The target is PRTRC system protein E from a Candidatus Competibacteraceae bacterium.

Target sequence: MSLLRDLAACLGVGERLRLELHVEDEDAGVLTLLAQPLLPAAPAGQDADAQRLRAALAHPVCLRGTPEQLDAEGSATLQRYAEQRRALHTAATELAALDTAIQQAQQTVREKRQKATAAPPKPATDPPAPTPAPTDNPDSLF

Its site combines strands, helices and loops, and the binder is a nanobody of 112 residues.

Starting design: EVQLVESGGGLVQAGGSLRLSCVASGITISKHQTAWYRQPPGNERDWVATIFGGLTFYADSVKGRFTVSRDNAKNTLYLQMNSLEPEDTATYYCWDNHNMIWGQGTLVTVSS

Folding the sequences together gives this model.
Amino acid sequence: MSLLRDLAACLGVGERLRLELHVEDEDAGVLTLLAQPLLPAAPAGQDADAQRLRAALAHPVCLRGTPEQLDAEGSATLQRYAEQRRALHTAATELAALDTAIQQAQQTVREKRQKATAAPPKPATDPPAPTPAPTDNPDSLF
Amino acid sequence: EVQLVESGGGLVQAGGSLRLSCVASGITISKHQTAWYRQPPGNERDWVATIFGGLTFYADSVKGRFTVSRDNAKNTLYLQMNSLEPEDTATYYCWDNHNMIWGQGTLVTVSS
Repeated sequence: MSLLRDLAACLGVGERLRLELHVEDEDAGVLTLLAQPLLPAAPAGQDADAQRLRAALAHPVCLRGTPEQLDAEGSATLQRYAEQRRALHTAATELAALDTAIQQAQQTVREKRQKATAAPPKPATDPPAPTPAPTDNPDSLF
Repeated sequence: EVQLVESGGGLVQAGGSLRLSCVASGITISKHQTAWYRQPPGNERDWVATIFGGLTFYADSVKGRFTVSRDNAKNTLYLQMNSLEPEDTATYYCWDNHNMIWGQGTLVTVSS
């Protein structure tokens, strides 16, 4: 039961887990368990950083041992794996939030430029120079 | 400082073979779960193979054709790719699960 709880803790909403169990040594009772996460479909137009995070989230975990060893010792491996996946999900959320903020800032700059060039100036003023937009390249995440 | 550097990519005819290398620094590769991924042009980066301890695992699409291994003395991960098909064309990346870090990638092009 603890192994199943540990496996379930590895997944976020909308994800599935493909399990592959191999009998390696029937006399010694040694098994290998591969757990492969399956992610929901990627959004269109993901940049390179988002693609790298998704690839990392799809990384499988492997456990080897007798059923007793898997039940007892597999928990620490799965807990570390779940921690890694939570960190990756947090990074993906932060990347998406950053991209949204950049898009909103760029839209705000475009709107201020349009107002500055469209409105009649008050006496003796030129429109201010445009503010450079933040870069759209999120490679700084790595 | 942890770094992974892939090499060995190039142009090869269908049916041919290549061996990729990933030299690690700043980690002891035998103590980590490490993997190969590939990113075909215009597609997502897909898992290819994983090695951890004495165990190796493969994606269905490469099973029987690709072999992951390592040389602990050289701190290097290898991917032996045999019977290459045009669908294997991709940039291949090395991944270290512990530090969550990628290499720069090495391009493999398989011509038909």

Numbering runs sequentially along each chain, not by an antibody scheme. The target offers a loop carrying H59 and P60, a strand surface with T32, L34, C62 and R64, and helical patches around A56 and around Q84 and L88. Nothing here is measured in a lab: both structures and outcomes are computed. Each trial makes replacements in the best design so far and is compared with it.

## Trial 1: Q33N/W95S/H98Q

Binder Q33 hydrogen bonds to target H59 and the backbone of P60. Binder W95 rests against target A56 and H59, while H98 grazes target R80 and Q84. Does Q33N/W95S/H98Q improve recognition of the target?

No, predicted recognition worsens, and the starting design stays. The variant cannot be placed reliably, so its contacts are unknown. Shorter side chains at 33 and 95 may leave target H59 poorly supported.

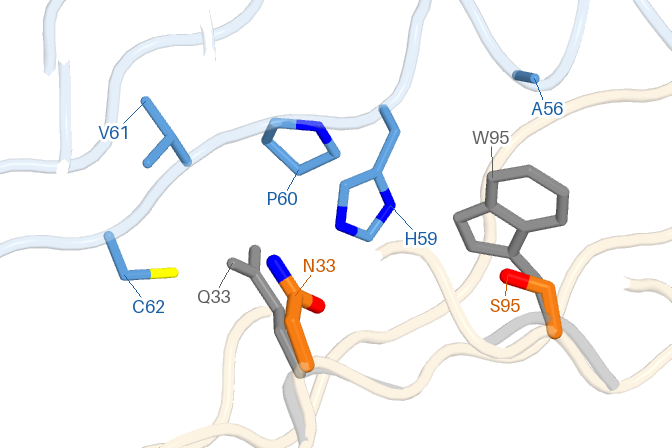
Q33N and W95S are overlaid on the earlier pose near target A56, H59 and P60, with old side chains gray, new ones orange and target residues blue. Here and below, any dashes link polar atoms that lie close in one sampled model; the discussion ignores those that don't recur across predictions.

## Trial 2: L55W/F57M/W95M

In CDR2, binder L55 lies against target T32 and R64, and F57 against target T32, L34 and C62. In CDR3, W95 covers target A56 and H59. After L55W/F57M/W95M, does binding go down?

Yes, it is predicted to go down. No dependable pose emerges. Flexible methionines may be poor substitutes for two flat rings, though the added bulk at 55 could also matter.

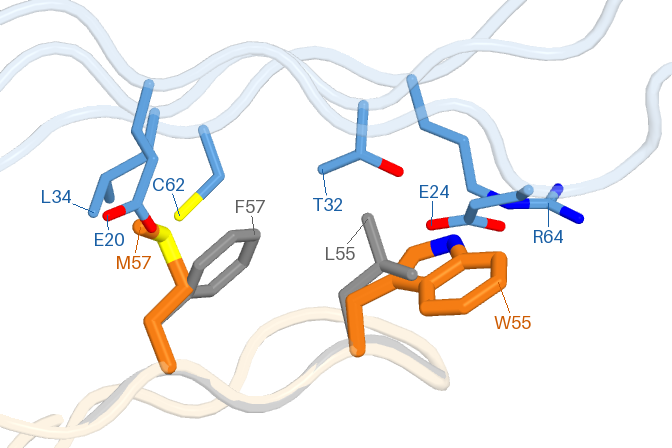
L55W and F57M are overlaid on the earlier pose near target T32, L34, C62 and R64.

## Trial 3: W95Q/N97H/M100Y

Binder W95 and N97 both touch target H59, and the N97 backbone hydrogen bonds to target Q84. Binder M100 leans on target Q84 and L88. Is W95Q/N97H/M100Y likely to hurt the interaction?

Yes, the prediction is that it hurts. The new contacts are uncertain, but changing three CDR3 residues may spoil the fit between the target's loop and its helices.

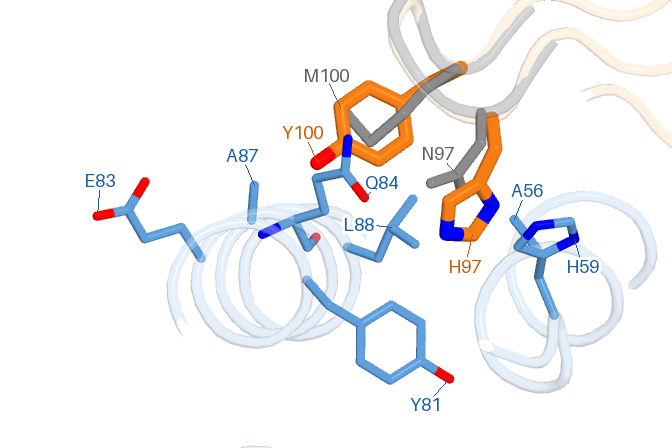
N97H and M100Y are overlaid on the earlier pose near target H59, Q84 and L88.

## Trial 4: L55S/F57H

Binder L55 and F57 form a hydrophobic cover over target T32, L34, C62 and R64. Does the more polar pair L55S/F57H improve recognition?

No, predicted recognition is about the same, and the pair is not kept. Binder S55 hydrogen bonds to target R64, and H57 touches target T32. The new bond may offset the lost packing, which suggests that this surface accepts some polar partners.

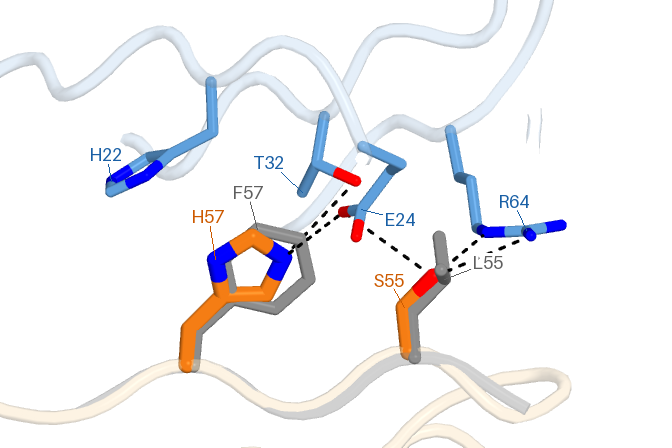
F57H and L55S are shown in the new pose with target H22, E24, T32 and R64.

## Trial 5: Q33K/F57L/W95F

Binder Q33 and W95 both engage target H59, while F57 sits on target T32, L34 and C62. Does binding fall after Q33K/F57L/W95F?

Yes, computed binding falls, and the binder's placement is uncertain. Lysine cannot accept hydrogen bonds as glutamine can, and the other two replacements shrink the packing surface. Any of these could contribute.

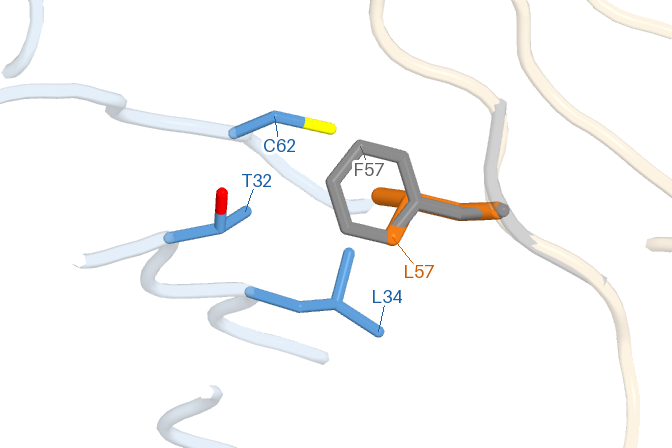
F57L is overlaid on the earlier pose beside target T32, L34 and C62.

## Trial 6: Q33L/T50A/L55E

Binder Q33 hydrogen bonds to the target loop, T50 brushes target H59, P60 and C62, and L55 meets target T32 and R64. Would Q33L/T50A/L55E harm the interaction?

Yes, it is expected to, so the starting design still stands. There is no trustworthy pose to show whether binder E55 pairs with target R64. One plausible cost is that leucine at 33 cannot make side-chain hydrogen bonds.

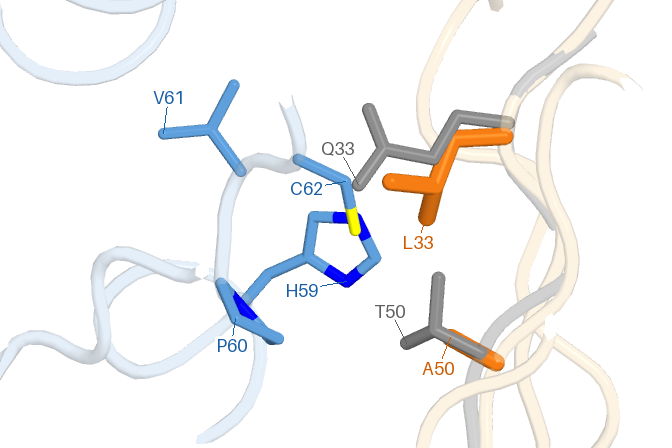
Q33L and T50A are overlaid on the earlier pose near target H59, P60 and C62.

## Trial 7: A35S/T50I/M100L

Binder A35 only just reaches target H59, and T50 lightly touches target H59, P60 and C62. Binder M100 contacts target Q84 and L88. Does A35S/T50I/M100L confer better recognition?

Yes, predicted recognition improves, and all three replacements are carried forward. Binder I50 now presses against target P60 and C62, L100 touches target Q84, and S35 has no consistent contact. Isoleucine is larger and more hydrophobic than threonine and plausibly suits the proline ring, but its effect is not isolated.

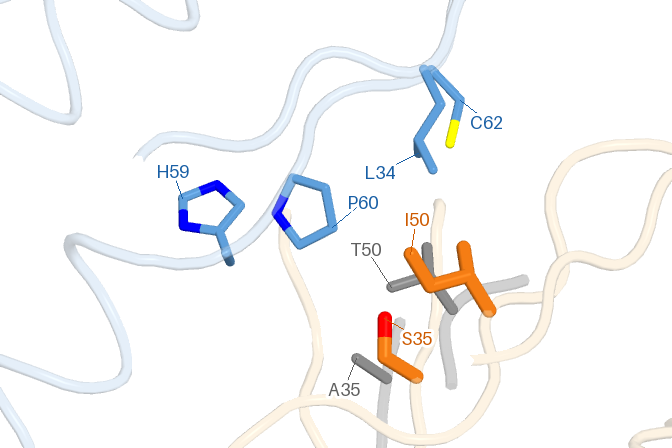
T50I and A35S are shown with target L34, H59, P60 and C62.

## Trial 8: H32Y/G54D

Neither binder H32 in CDR1 nor G54 in CDR2 makes lasting contact with the target. After H32Y/G54D, does binding go down?

No, predicted binding goes up instead, and both replacements are kept. Binder D54 forms a salt bridge with target R64, Y32 still lacks a stable partner, and L55 loses a contact with target E24. Pairing an acid with the arginine is the likeliest explanation, although Y32 could help indirectly.

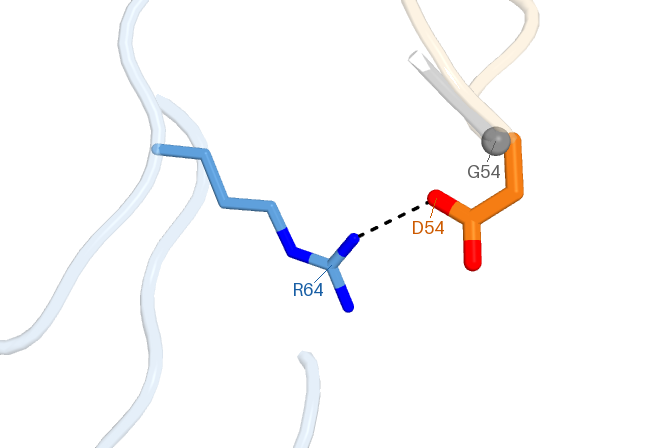
G54D is shown with target R64.

## Trial 9: S35G/I50L/F57Y

In the best design so far, binder S35 grazes target H59, I50 rests on target P60, and F57 spans target H22, T32, L34 and C62. Does S35G/I50L/F57Y improve recognition?

No, predicted recognition is far worse, with no reliable pose. These replacements look mild, but glycine loosens the backbone, leucine branches differently and tyrosine adds a hydroxyl. Together they may disrupt a close fit.

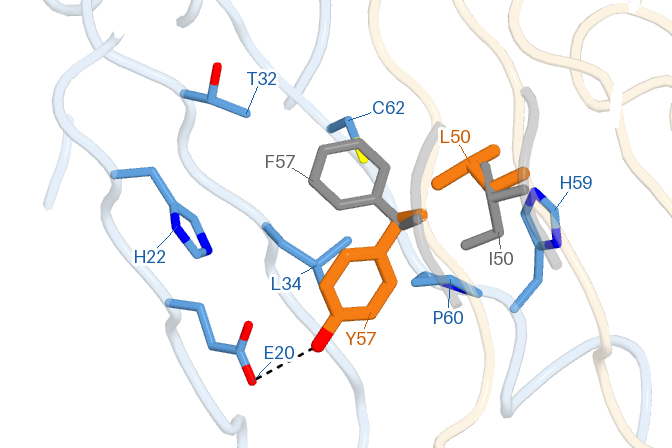
F57Y and I50L are shown with target H22, T32, L34, P60 and C62.

## Trial 10: S35A/D54L

Binder S35 sits at the edge of target H59, and D54 pairs with target R64. Does binding drop with S35A/D54L?

Yes, modelled binding drops sharply. Binder L54 has no regular partner, while A35 grazes target H59 much as serine does. Binder I50 gains contact with target H59, and Q33 loses its packing against target C62. The missing salt bridge is the most visible cause, but the serine may also matter within the binder.

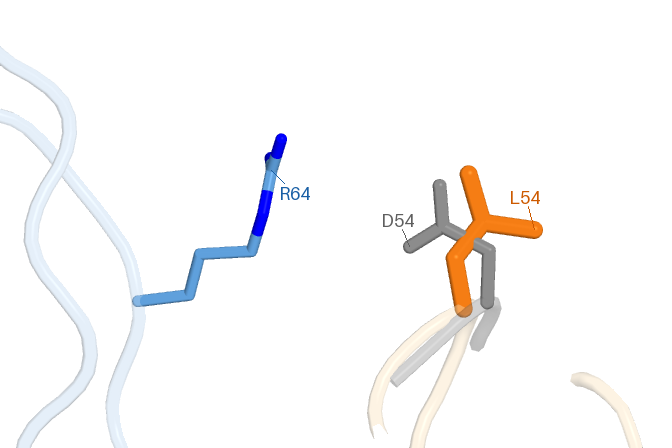
D54L is shown with target R64.

## Trial 11: W95I/N97T

Binder W95 covers target A56 and H59 and here also hydrogen bonds to that histidine. Binder N97 touches target H59 and bonds through its backbone to target Q84. Is W95I/N97T likely to hurt the interaction?

Yes, it is predicted to hurt badly. The pose is unresolved, but two short, branched side chains probably cannot enclose target H59 in the same way, and isoleucine lacks tryptophan's ring NH.

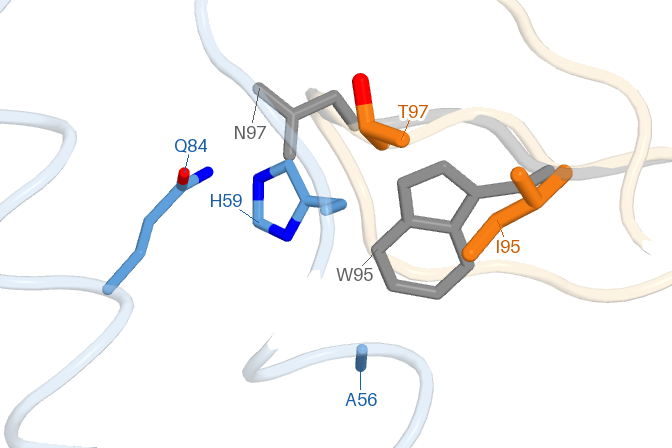
N97T and W95I are shown with target A56, H59 and Q84.

## Trial 12: L55I/L100D

Binder L55 contacts target T32 and R64, and L100 lies against target Q84 and L88. Does L55I/L100D give better recognition?

No, computed recognition is much worse, and no clear arrangement emerges. Placing a charged aspartate by the hydrophobic target L88 is probably costly, though the altered branching at 55 may share the blame.

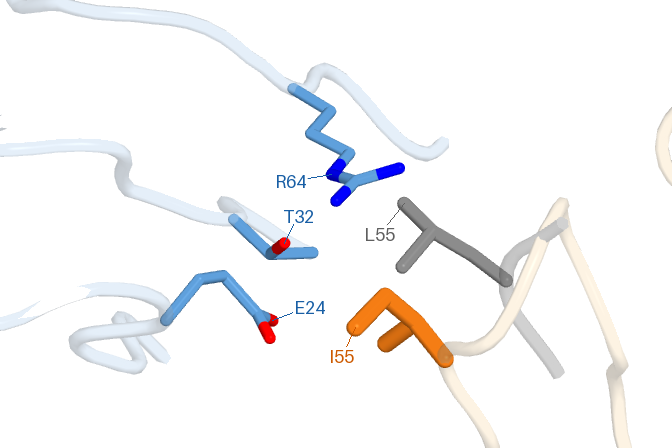
L55I is shown with target E24, T32 and R64.

## Trial 13: F52V/L55G/L100K

Binder F52 touches target C62, L55 meets target T32 and R64, and L100 meets target Q84 and L88. After F52V/L55G/L100K, does binding weaken?

Yes, it is expected to weaken. Binder V52 still touches target C62, but G55 only skims target E24 and R64, and K100 hardly reaches target Q84. Among other shifts, binder D60 gains a salt bridge to target R18, while Q33 loses its bond to the target P60 backbone. Reduced packing at 55 and 100 is a likely reason.

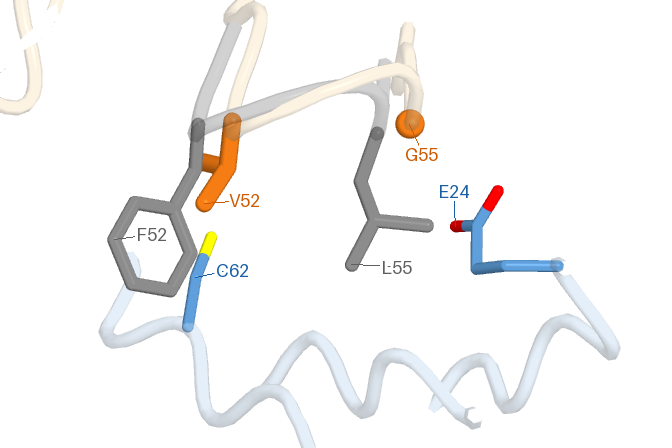
L55G and F52V are shown in the new pose with target E24 and C62.

## Trial 14: L55G/L100V

Binder L55 rests on target T32 and R64 in the strands, and L100 on target Q84 and L88 in a helix. Would L55G/L100V hurt the interaction?

Yes, the modelled interaction suffers. Binder G55 keeps only a faint contact with target R64, V100 touches target F142 instead of the helix, and I50 gains contact with target C62. Both new residues may be too small to do the work of the leucines.

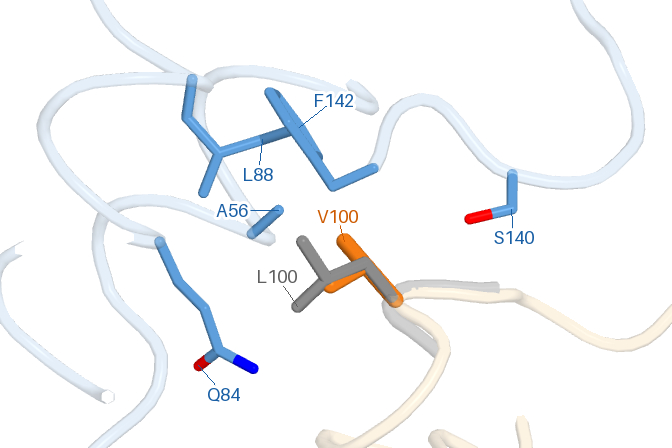
L100V is shown with target Q84, L88 and F142.

## Trial 15: S35A/L100G

Binder S35 brushes target H59, and L100 leans on target Q84 and L88. Does S35A/L100G improve recognition?

No, predicted recognition worsens greatly, without a dependable pose. Glycine has no side chain to offer the helix, which may explain the loss. However, S35A also appears in trial 10, so the missing hydroxyl remains a suspect.

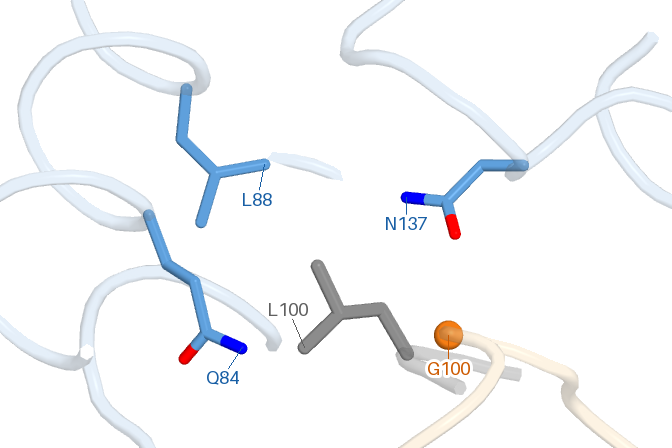
L100G is shown with target Q84, L88 and N137.

## Trial 16: F52E/L55Q

Binder F52 lies against target C62, and L55 against target T32 and R64. After F52E/L55Q, does binding go down?

No, predicted binding rises, and both replacements are kept. Binder Q55 lies along target R64 and hydrogen bonds to its backbone, while E52 has no persistent contact. Binder T56 gains a backbone hydrogen bond to that arginine, F57 now rests against it, and I50 reaches target H59. Binder Q33 gives up its contacts with target P60 and C62. Closer engagement of CDR2 around target R64 seems to outweigh those losses, though neither replacement is tested alone.

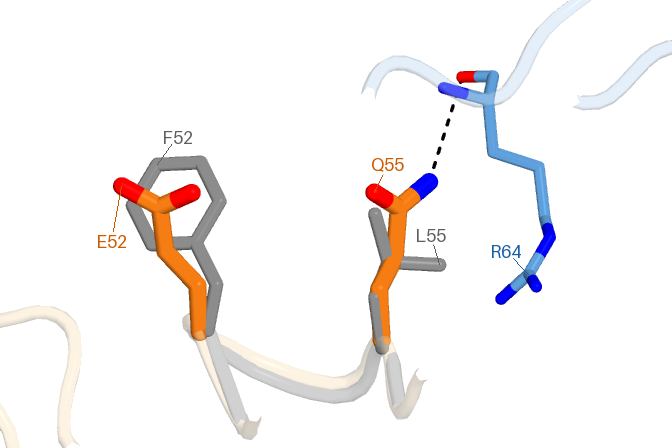
L55Q and F52E are shown in the new pose with target R64.

## Trial 17: S35A/I50T/L100G

Binder S35 grazes target H59, I50 covers target H59 and P60, and L100 now rests on target L88. Is S35A/I50T/L100G likely to damage the interaction?

Yes, the predicted damage is large. The variant cannot be placed with confidence. It probably loses hydrophobic contact at both the loop and the helix, along with whatever the serine contributes.

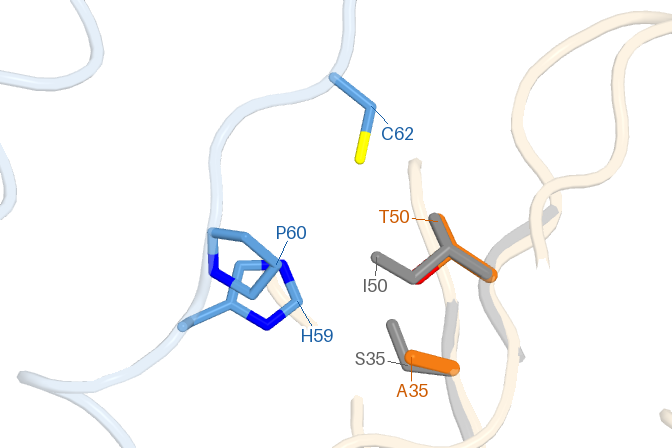
I50T and S35A are overlaid on the earlier pose near target H59, P60 and C62.

## Trial 18: S35N/I50T/L100N

Binder S35 lightly touches target H59, with I50 on target H59 and P60 and L100 on target L88. Does S35N/I50T/L100N confer better recognition?

No, computed recognition is far poorer, and the contacts are uncertain. Asparagine is close to leucine in size, so polarity at 100 may be a problem, but the replacements at 35 and 50 could equally explain the result.

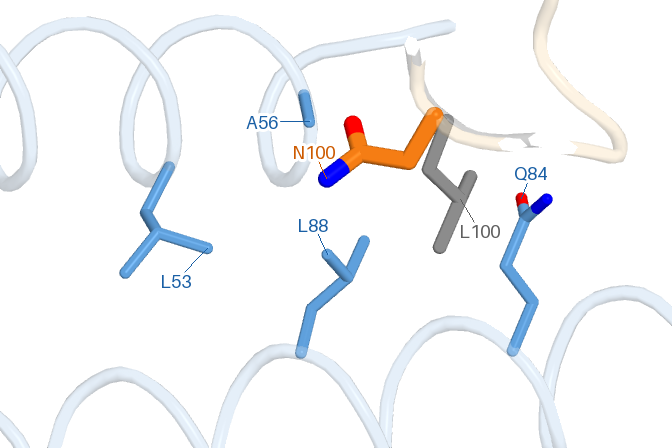
L100N is overlaid on the earlier pose near target A56, Q84 and L88.

## The final design

The best design overall comes from trial 16 and carries H32Y/A35S/T50I/F52E/G54D/L55Q/M100L. It is predicted to be far better than the start, and its modelled interface is moderately confident.

Final design: EVQLVESGGGLVQAGGSLRLSCVASGITISKYQTSWYRQPPGNERDWVAIIEGDQTFYADSVKGRFTVSRDNAKNTLYLQMNSLEPEDTATYYCWDNHNLIWGQGTLVTVSS

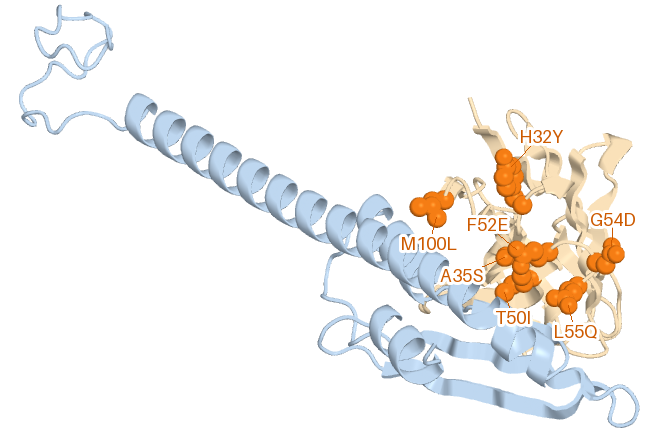
The whole final complex shows the target in pale blue and the binder in pale orange, with side chains that differ from the start as orange spheres.

## What this target wants

Around target A56, H59 and P60, the predictions favor hydrophobic packing from binder W95 and I50, with Q33 hydrogen bonding to the histidine. Every variant that replaces one of these fares worse, although always with other replacements present. At target Q84 and L88, they favor binder N97 for hydrogen bonds and leucine at 100 for packing.

At target R64, they favor a CDR2 with polar partners: Q55 and the T56 backbone make hydrogen bonds, while the F57 ring covers the neighboring strand surface. Aspartate at 54 also appears useful, though its salt bridge is not among the final design's contacts. Binder framework residues Y37, E44, R45, W47 and W102 complete the interface, including a salt bridge from E44 to target R54, but no trial varies them.

The predictions argue against smaller residues at 95, glycine at 55, and small, polar or charged residues at 100. They also favor keeping binder S35: every variant that replaces it fares far worse, though its slight contact does not explain why. Because every trial combines replacements, these preferences are inferences from the overall pattern.